# Designing a minibinder against a Fluviicola DUF4920 protein

The target is a DUF4920 domain-containing protein from an unclassified Fluviicola; the sequence may be a single domain of it.

Target: MKKYMIAFAVAAIAIACSAPESDSVQDEKEKLGKSYGPVKVDVSKAISVADMLKDFEGKEGEVEYTIEADISEVCSKAGCWINIDKGNGDTFMVRFKDHFTIPPKTEVGTGAYLHGVAFMDTIPVADLQHFAEDAGKSEEEIAAITEPEFEINFIADGITLKK

Starting 85-residue binder: DDKEKKKLKKISIIKKYFKKMQEYFESEEMQDLMEQLEKIFKDRKAGSKKRAKRLVRRLYRIVSRNGSPEQKKMFKILIRFIFRQ

The target site spans a helix around Phe131, strands bearing Glu73, Arg95 and Glu151, and nearby loops. All structures and binding effects described here are computed, not measured. Changes are always in the binder, and their contact partners in the target.

## 1. K53Y

Lys53, in helix 3, has no reliable contacts, since the starting binder cannot be docked with confidence. The variant ranks far better and becomes the best design so far. Tyr53 lies against target Phe131 and Lys137, suggesting that its ring provides a hydrophobic anchor.

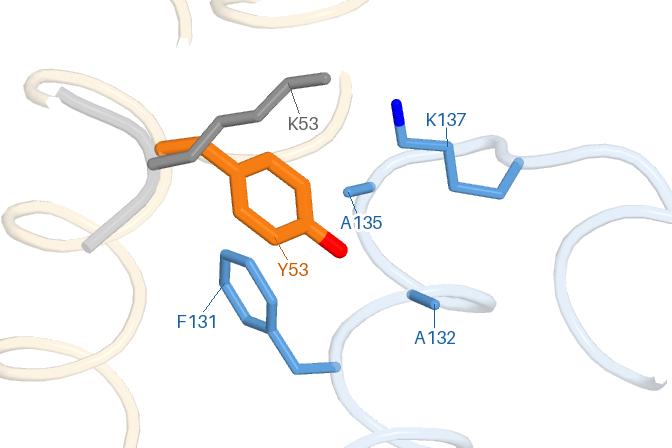
K53Y near target Phe131 and Lys137, with the old side chain gray, the new one orange and target residues blue. The close-ups each come from a single predicted structure, whose polar contacts are dashed; the text follows the consensus of the predictions, so the two can differ.

## 2. K39E, Y53L, I79L

Lys39 in helix 2 pairs with target Glu73, Tyr53 touches Phe131 and Lys137, and Ile79 in helix 4 meets Phe131 and Ala135. This combination ranks worse and is dropped. Both leucines still reach Phe131, but Glu39 sits near Glu73, so charge repulsion may contribute.

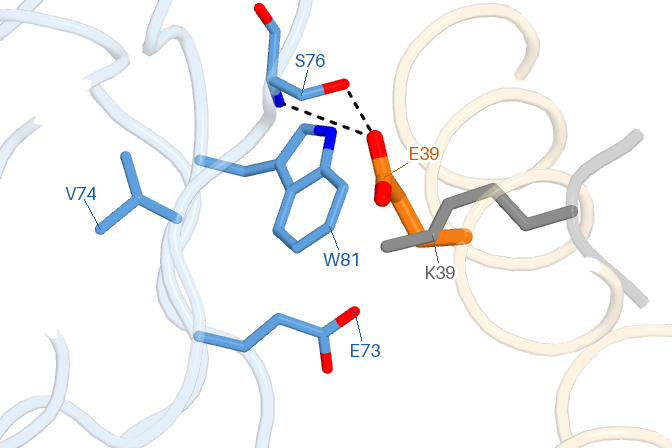
K39E beside target Glu73, Ser76 and Trp81.

## 3. E28N, E38K, I79V

Glu28 in helix 1 rests on target His99, Glu38 has no stable partner, and Ile79 covers Phe131 and Ala135. The changes are predicted to be very harmful and are discarded. No dependable complex emerges; the shorter valine may pack poorly, but the cause is unresolved.

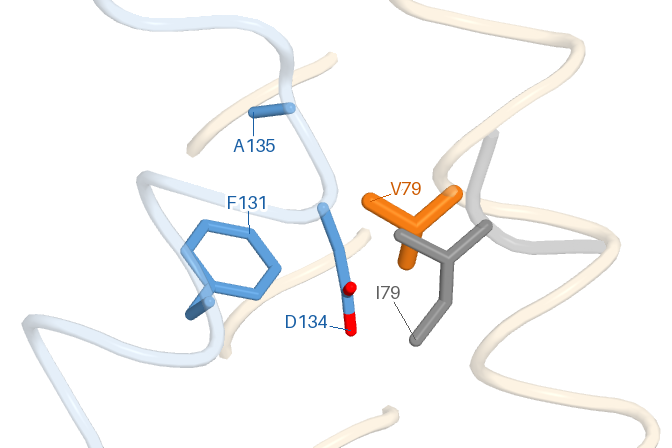
I79V near target Phe131 and Ala135.

## 4. R51L, R54Y, R80K

Binder Arg51 and Arg54 form salt bridges with target Glu73 and Asp90, respectively, while Arg80 hydrogen-bonds to the Glu133 backbone. Ranking far worse, the variant is rejected. Its placement becomes uncertain, plausibly because helix 3 loses positive charges facing acidic residues.

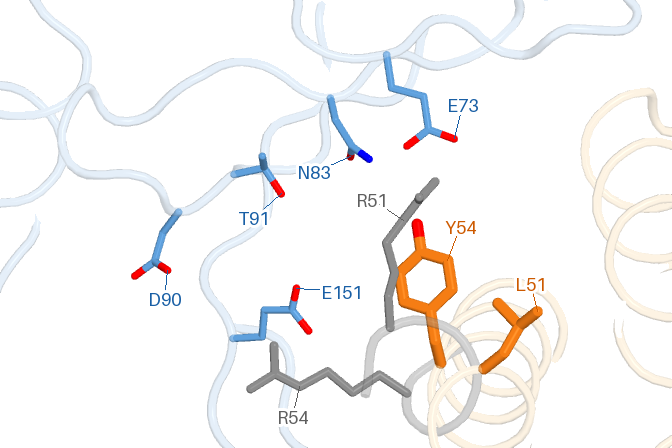
R54Y and R51L near target Glu73 and Asp90.

## 5. Q36R, R57K, Y60F

Gln36 hydrogen-bonds to target Asn83 and Tyr60 to Asp134. Arg57 lies across Ile123, Leu128 and Phe131 and pairs with Glu149 and Glu151. The result ranks far worse and is set aside. With no trustworthy docking, the contacts cannot explain why.

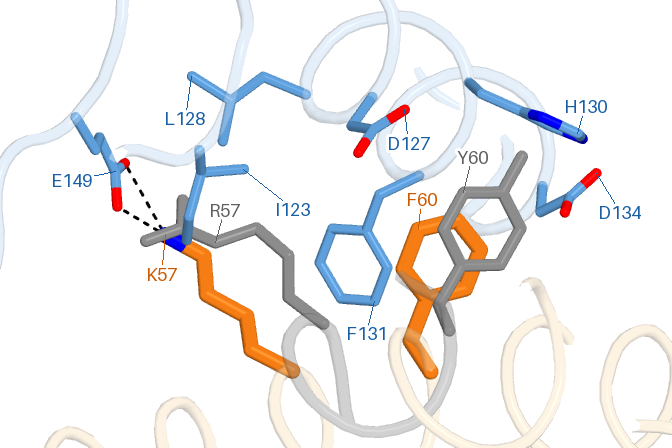
R57K and Y60F near target Phe131, Asp134 and Glu149.

## 6. Y60H

Tyr60 sits against target Phe131 and hydrogen-bonds to Asp134. The swap is predicted to be harmless, though it is not kept. His60 preserves those contacts and adds His130, so either polar ring seems to fit.

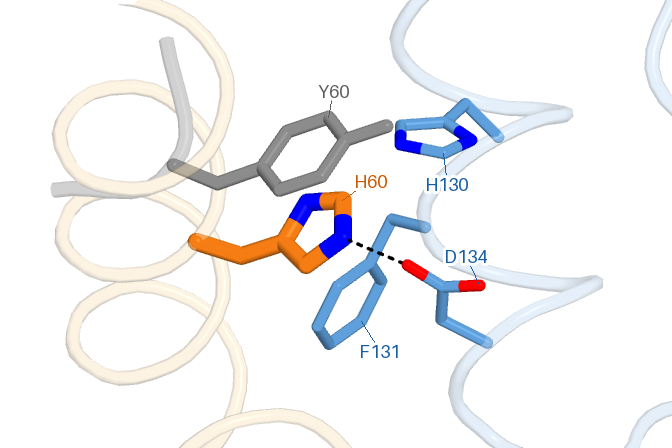
Y60H beside target His130, Phe131 and Asp134.

## 7. V56L, R57L, Y60H

Val56 and Tyr60 touch target Phe131, while Arg57 combines hydrophobic packing with salt bridges to Glu149 and Glu151. This variant ranks better and is carried forward. Leu56 stays on Phe131, and Leu57 covers Ile123, Leu128 and Phe131. Binder Tyr53 now hydrogen-bonds to Glu149, and Arg54 pairs with Glu151. Since Y60H alone made little difference, the gain probably involves one or both leucines suiting this nonpolar patch.

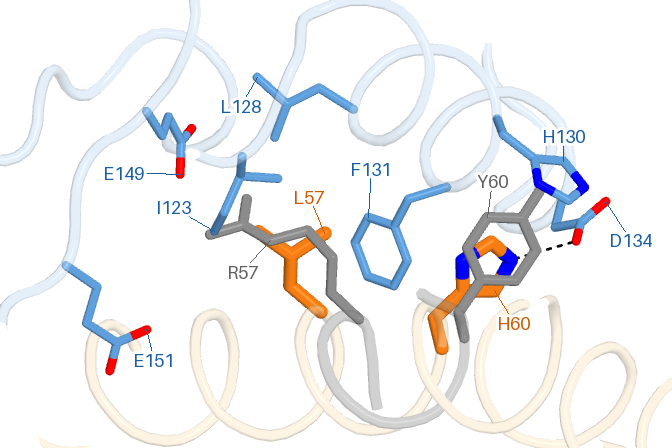
R57L and Y60H near target Ile123, Leu128 and Phe131.

## 8. E35D, K39Q, I79L

Glu35 hydrogen-bonds to target Ser76, Lys39 pairs with Glu73, and Ile79 contacts Phe131, Asp134 and Ala135. Together the changes are predicted to be helpful, and all are kept. Asp35 forms a salt bridge with Lys77, while Leu79 keeps the same partners. Gln39 touches Trp81 and hydrogen-bonds to Glu73, Ser76 and the Val74 and Ser76 backbone. Its neutral amide may suit this spot by donating and accepting hydrogen bonds without glutamate's repulsion.

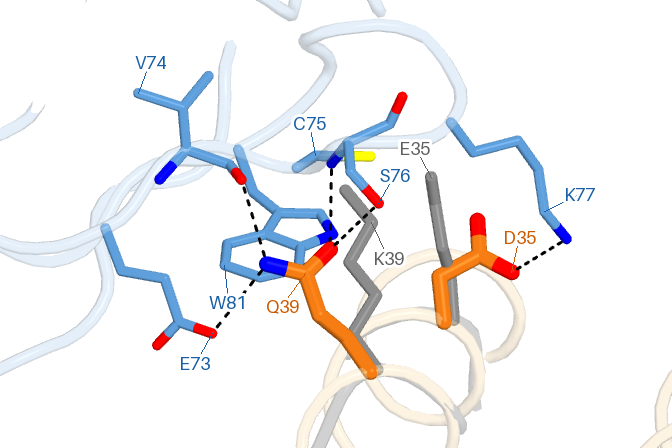
K39Q and E35D near target Glu73, Ser76 and Lys77, with the old binder laid onto the new pose.

## 9. Q36I, E38Y, L56V

Gln36 touches target Trp81 and Met93 and hydrogen-bonds to Asn83; Glu38 pairs with Lys77; Leu56 meets Phe131. The variant ranks far worse and is abandoned. Val56 still reaches Phe131, but Ile36 retains only Trp81, and Tyr38 has no steady partner. Binder Asp32 also loses its salt bridge to Arg95, so a weakened polar network along helix 2 may be responsible.

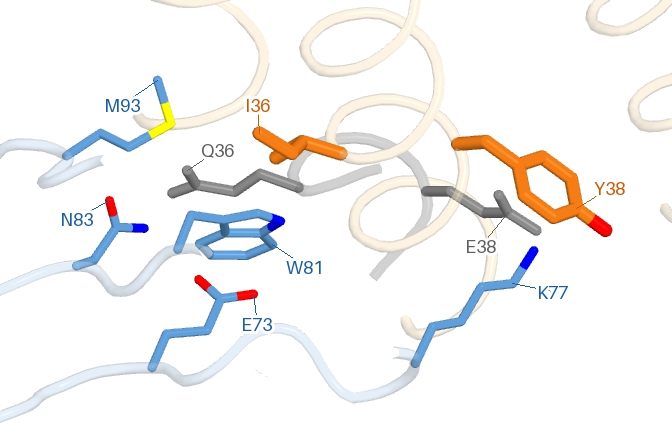
Q36I and E38Y near target Lys77, Trp81 and Asn83.

## 10. Y53I, R58F, F83L

Tyr53 and Phe83 both lean on target Phe131; Tyr53 also hydrogen-bonds to Glu149, and Arg58 to Asn153. Predicted to be harmful, these changes are dropped. Ile53, Phe58 and Leu83 only graze the target, suggesting that hydrophobicity cannot replace the original shapes and hydrogen bonds.

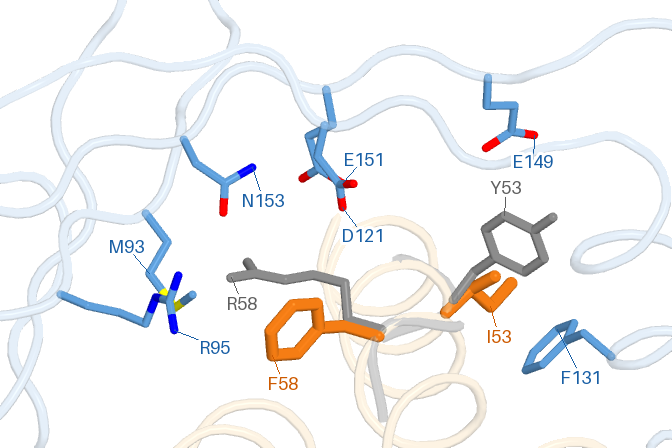
R58F and Y53I near target Phe131, Glu149 and Asn153.

## 11. E28Y, E29N, E38Q

Glu28 rests on target His99, the loop residue Glu29 on Arg95, and Glu38 pairs with Lys77. The variant ranks better, becoming the best design so far. Tyr28 and Gln38 make no lasting contact, but Asn29 hydrogen-bonds to His99 and, through the backbone, to Arg95. Binder Leu33 also gains Arg95, and Arg54 the Thr91 backbone. A better-seated loop is plausible, though no change is tested alone.

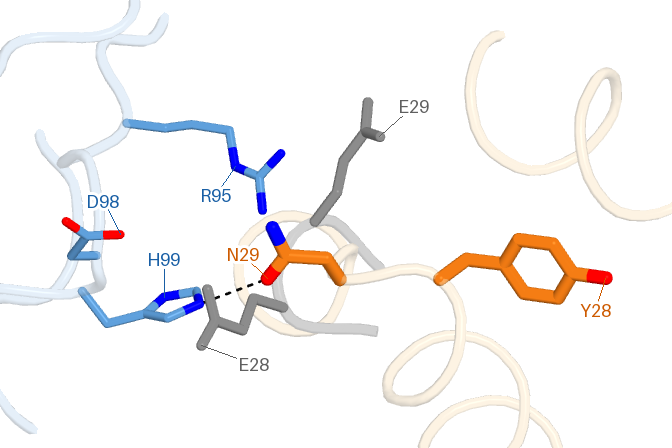
E29N and E28Y near target Arg95 and His99.

## 12. L33D, L55A, S64Y

Leu33 lies on target Met93 and Arg95, while Leu55 brushes Met93 and Ser64 brushes His130. This set ranks worse and is not adopted. Tyr64 hydrogen-bonds to His130 and Asp33 pairs with Arg95, but binder Asn29 and Asp32 lose their bonds to Arg95. Neither Asp33 nor Ala55 covers Met93, and the lost packing may outweigh the gains.

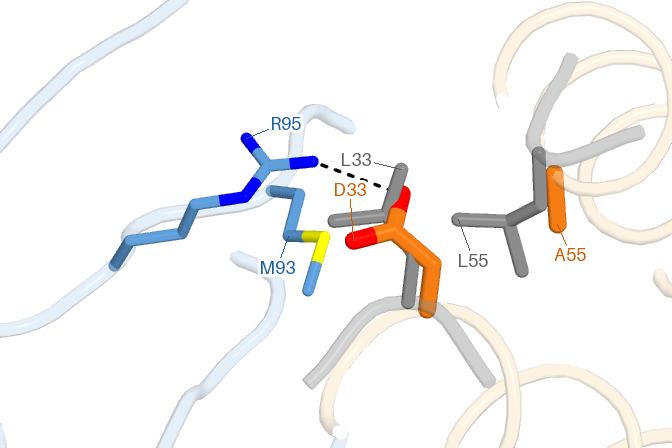
L33D and L55A beside target Met93 and Arg95.

## 13. L57V, R58D, F83M

Leu57 spans target Ile123, Leu128 and Phe131; Arg58 hydrogen-bonds to Asn153 despite nearby Arg95; Phe83 covers Phe131, Ala135 and Lys137. The changes are predicted to be harmful and are discarded. Val57 loses Leu128, Met83 makes only glancing contact, and Asp58 faces Asp121 and Glu151. Thinner packing and repulsion could both matter.

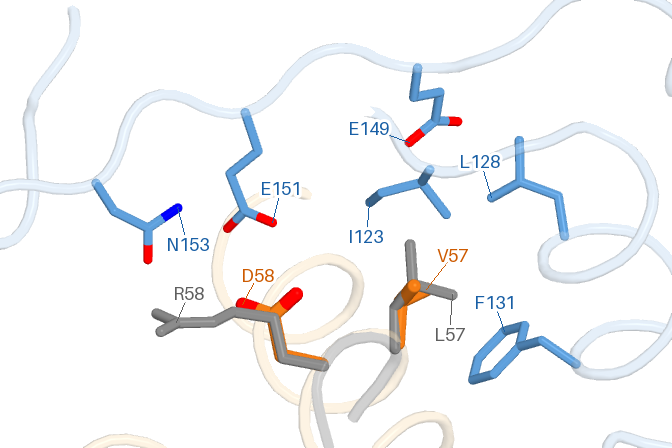
L57V and R58D near target Leu128, Phe131 and Glu151.

## 14. S12P, D32L, M34V

Ser12 and Met34 have no stable target contacts, whereas Asp32 touches Trp81 and pairs with Arg95. The variant ranks far worse and is rejected. Leu32 meets Cys80, Trp81 and Arg95 but cannot form the salt bridge. Pro12 and Val34 stay off the interface, although proline could disrupt helix 1.

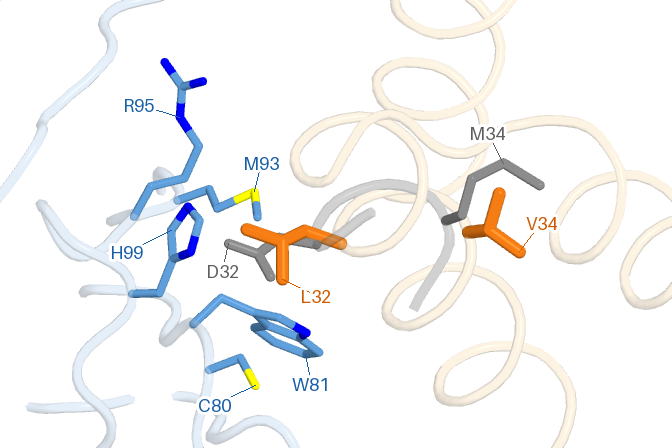
D32L and M34V near target Trp81 and Arg95.

## 15. R84V

Arg84, near the binder's end, has no regular partner. The variant ranks about the same, leaving the best design so far unchanged. Val84 only skims target Ala135, consistent with a peripheral position.

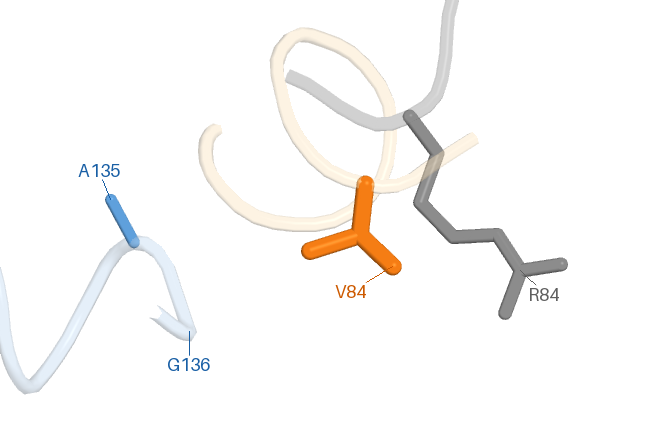
R84V near target Ala135 and Gly136.

## 16. R51Y, Y53R, L55M

Arg51 pairs with target Glu73, Tyr53 bridges Phe131 and Glu149, and Leu55 grazes Met93. Predicted to be very harmful, the combination is set aside. Tyr51 hydrogen-bonds to Asn83, Arg53 pairs with Glu149, and Met55 makes no steady contact. These new bonds apparently cannot replace the ring on Phe131 and the charge facing Glu73.

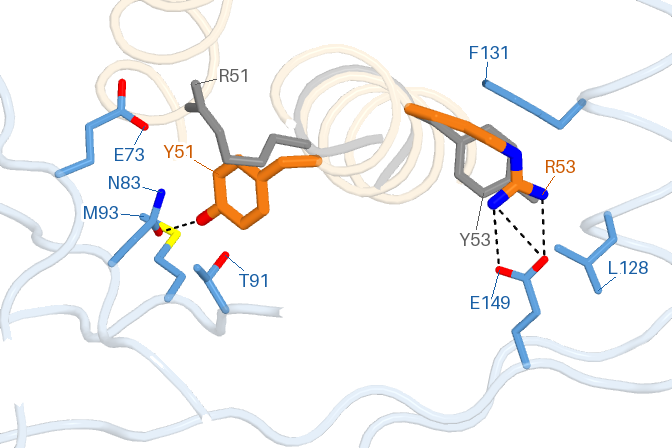
Y53R and R51Y near target Glu73, Phe131 and Glu149.

## 17. N29D, D32E, R54K

Asn29 bonds to target Arg95 and His99, and Asp32 pairs with Arg95. Arg54 links Asp90, Glu151 and the Thr91 backbone. The result ranks far worse and is dropped. Asp29 and Glu32 both pair with Arg95, but Asp29 loses His99, and Lys54 keeps only Glu151. Side-chain geometry seems to matter as well as charge.

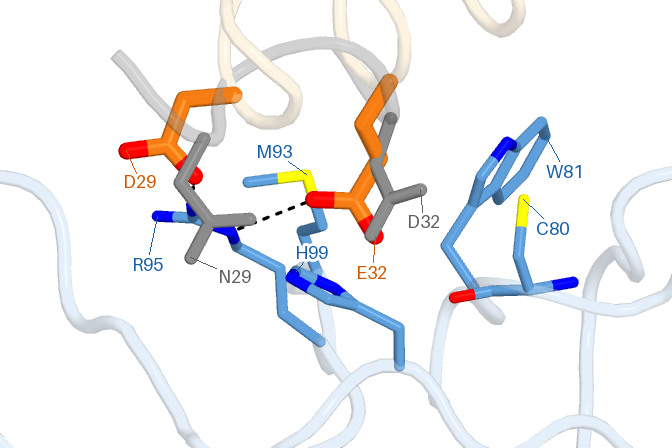
D32E and N29D near target Trp81, Arg95 and His99.

## 18. R58L, R61Y, R80K

Arg58 hydrogen-bonds to target Asn153, Arg61 pairs with Asp121 and Asp127, and Arg80 bonds to the Glu133 and Asp134 backbone. This variant ranks far worse and is not kept. Tyr61 merely rests on Asp127, while Leu58 and Lys80 hardly reach the target. Losing the arginines' polar contacts is the likely cost.

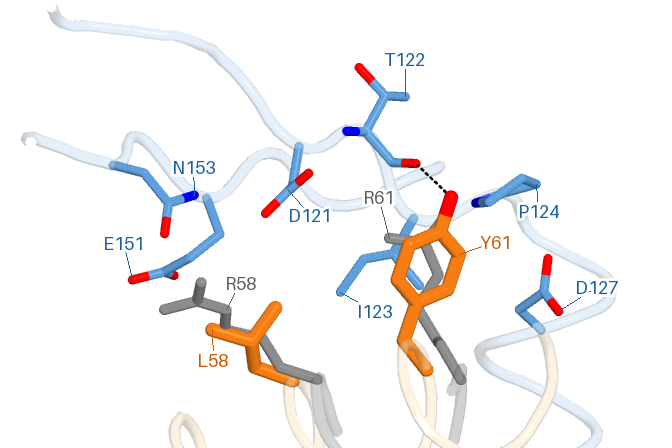
R61Y and R58L near target Asp121, Asp127 and Asn153.

## The resulting design

Variant 11 is the overall best, ranking far better than the start with a confidently predicted interface. It carries E28Y, E29N, E35D, E38Q, K39Q, K53Y, V56L, R57L, Y60H and I79L.

Final binder: DDKEKKKLKKISIIKKYFKKMQEYFESYNMQDLMDQLQQIFKDRKAGSKKRAYRLLLRLHRIVSRNGSPEQKKMFKILLRFIFRQ

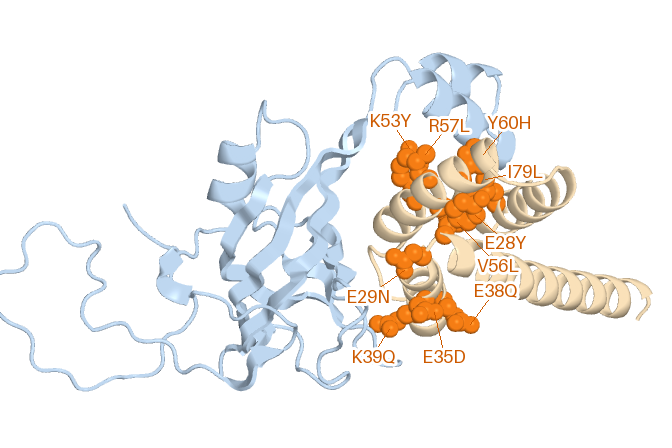
The final complex, with the target pale blue, the binder pale orange and side chains that differ from the start as orange spheres.

## What this target wants

The predictions favor a hydrophobic cluster around target Phe131, built from binder Tyr53, Leu56, Leu57, Leu79 and Phe83. Tyr53 has the clearest support, since most other changes were tested in groups. Position 60 accepts histidine or tyrosine, either able to hydrogen-bond to Asp134.

Around this cluster, they favor binder arginines at 51, 54 and 61 facing target acids, and at 58 and 80 donating hydrogen bonds. Along helix 2 and the preceding loop, they favor amides at 29, 36 and 39, aspartates at 32 and 35 opposite target Arg95 and Lys77, and Leu33 over Met93.

The modelled results argue against acids at binder positions 39 and 58, smaller side chains in the cluster, and replacing the interface arginines, even with lysine.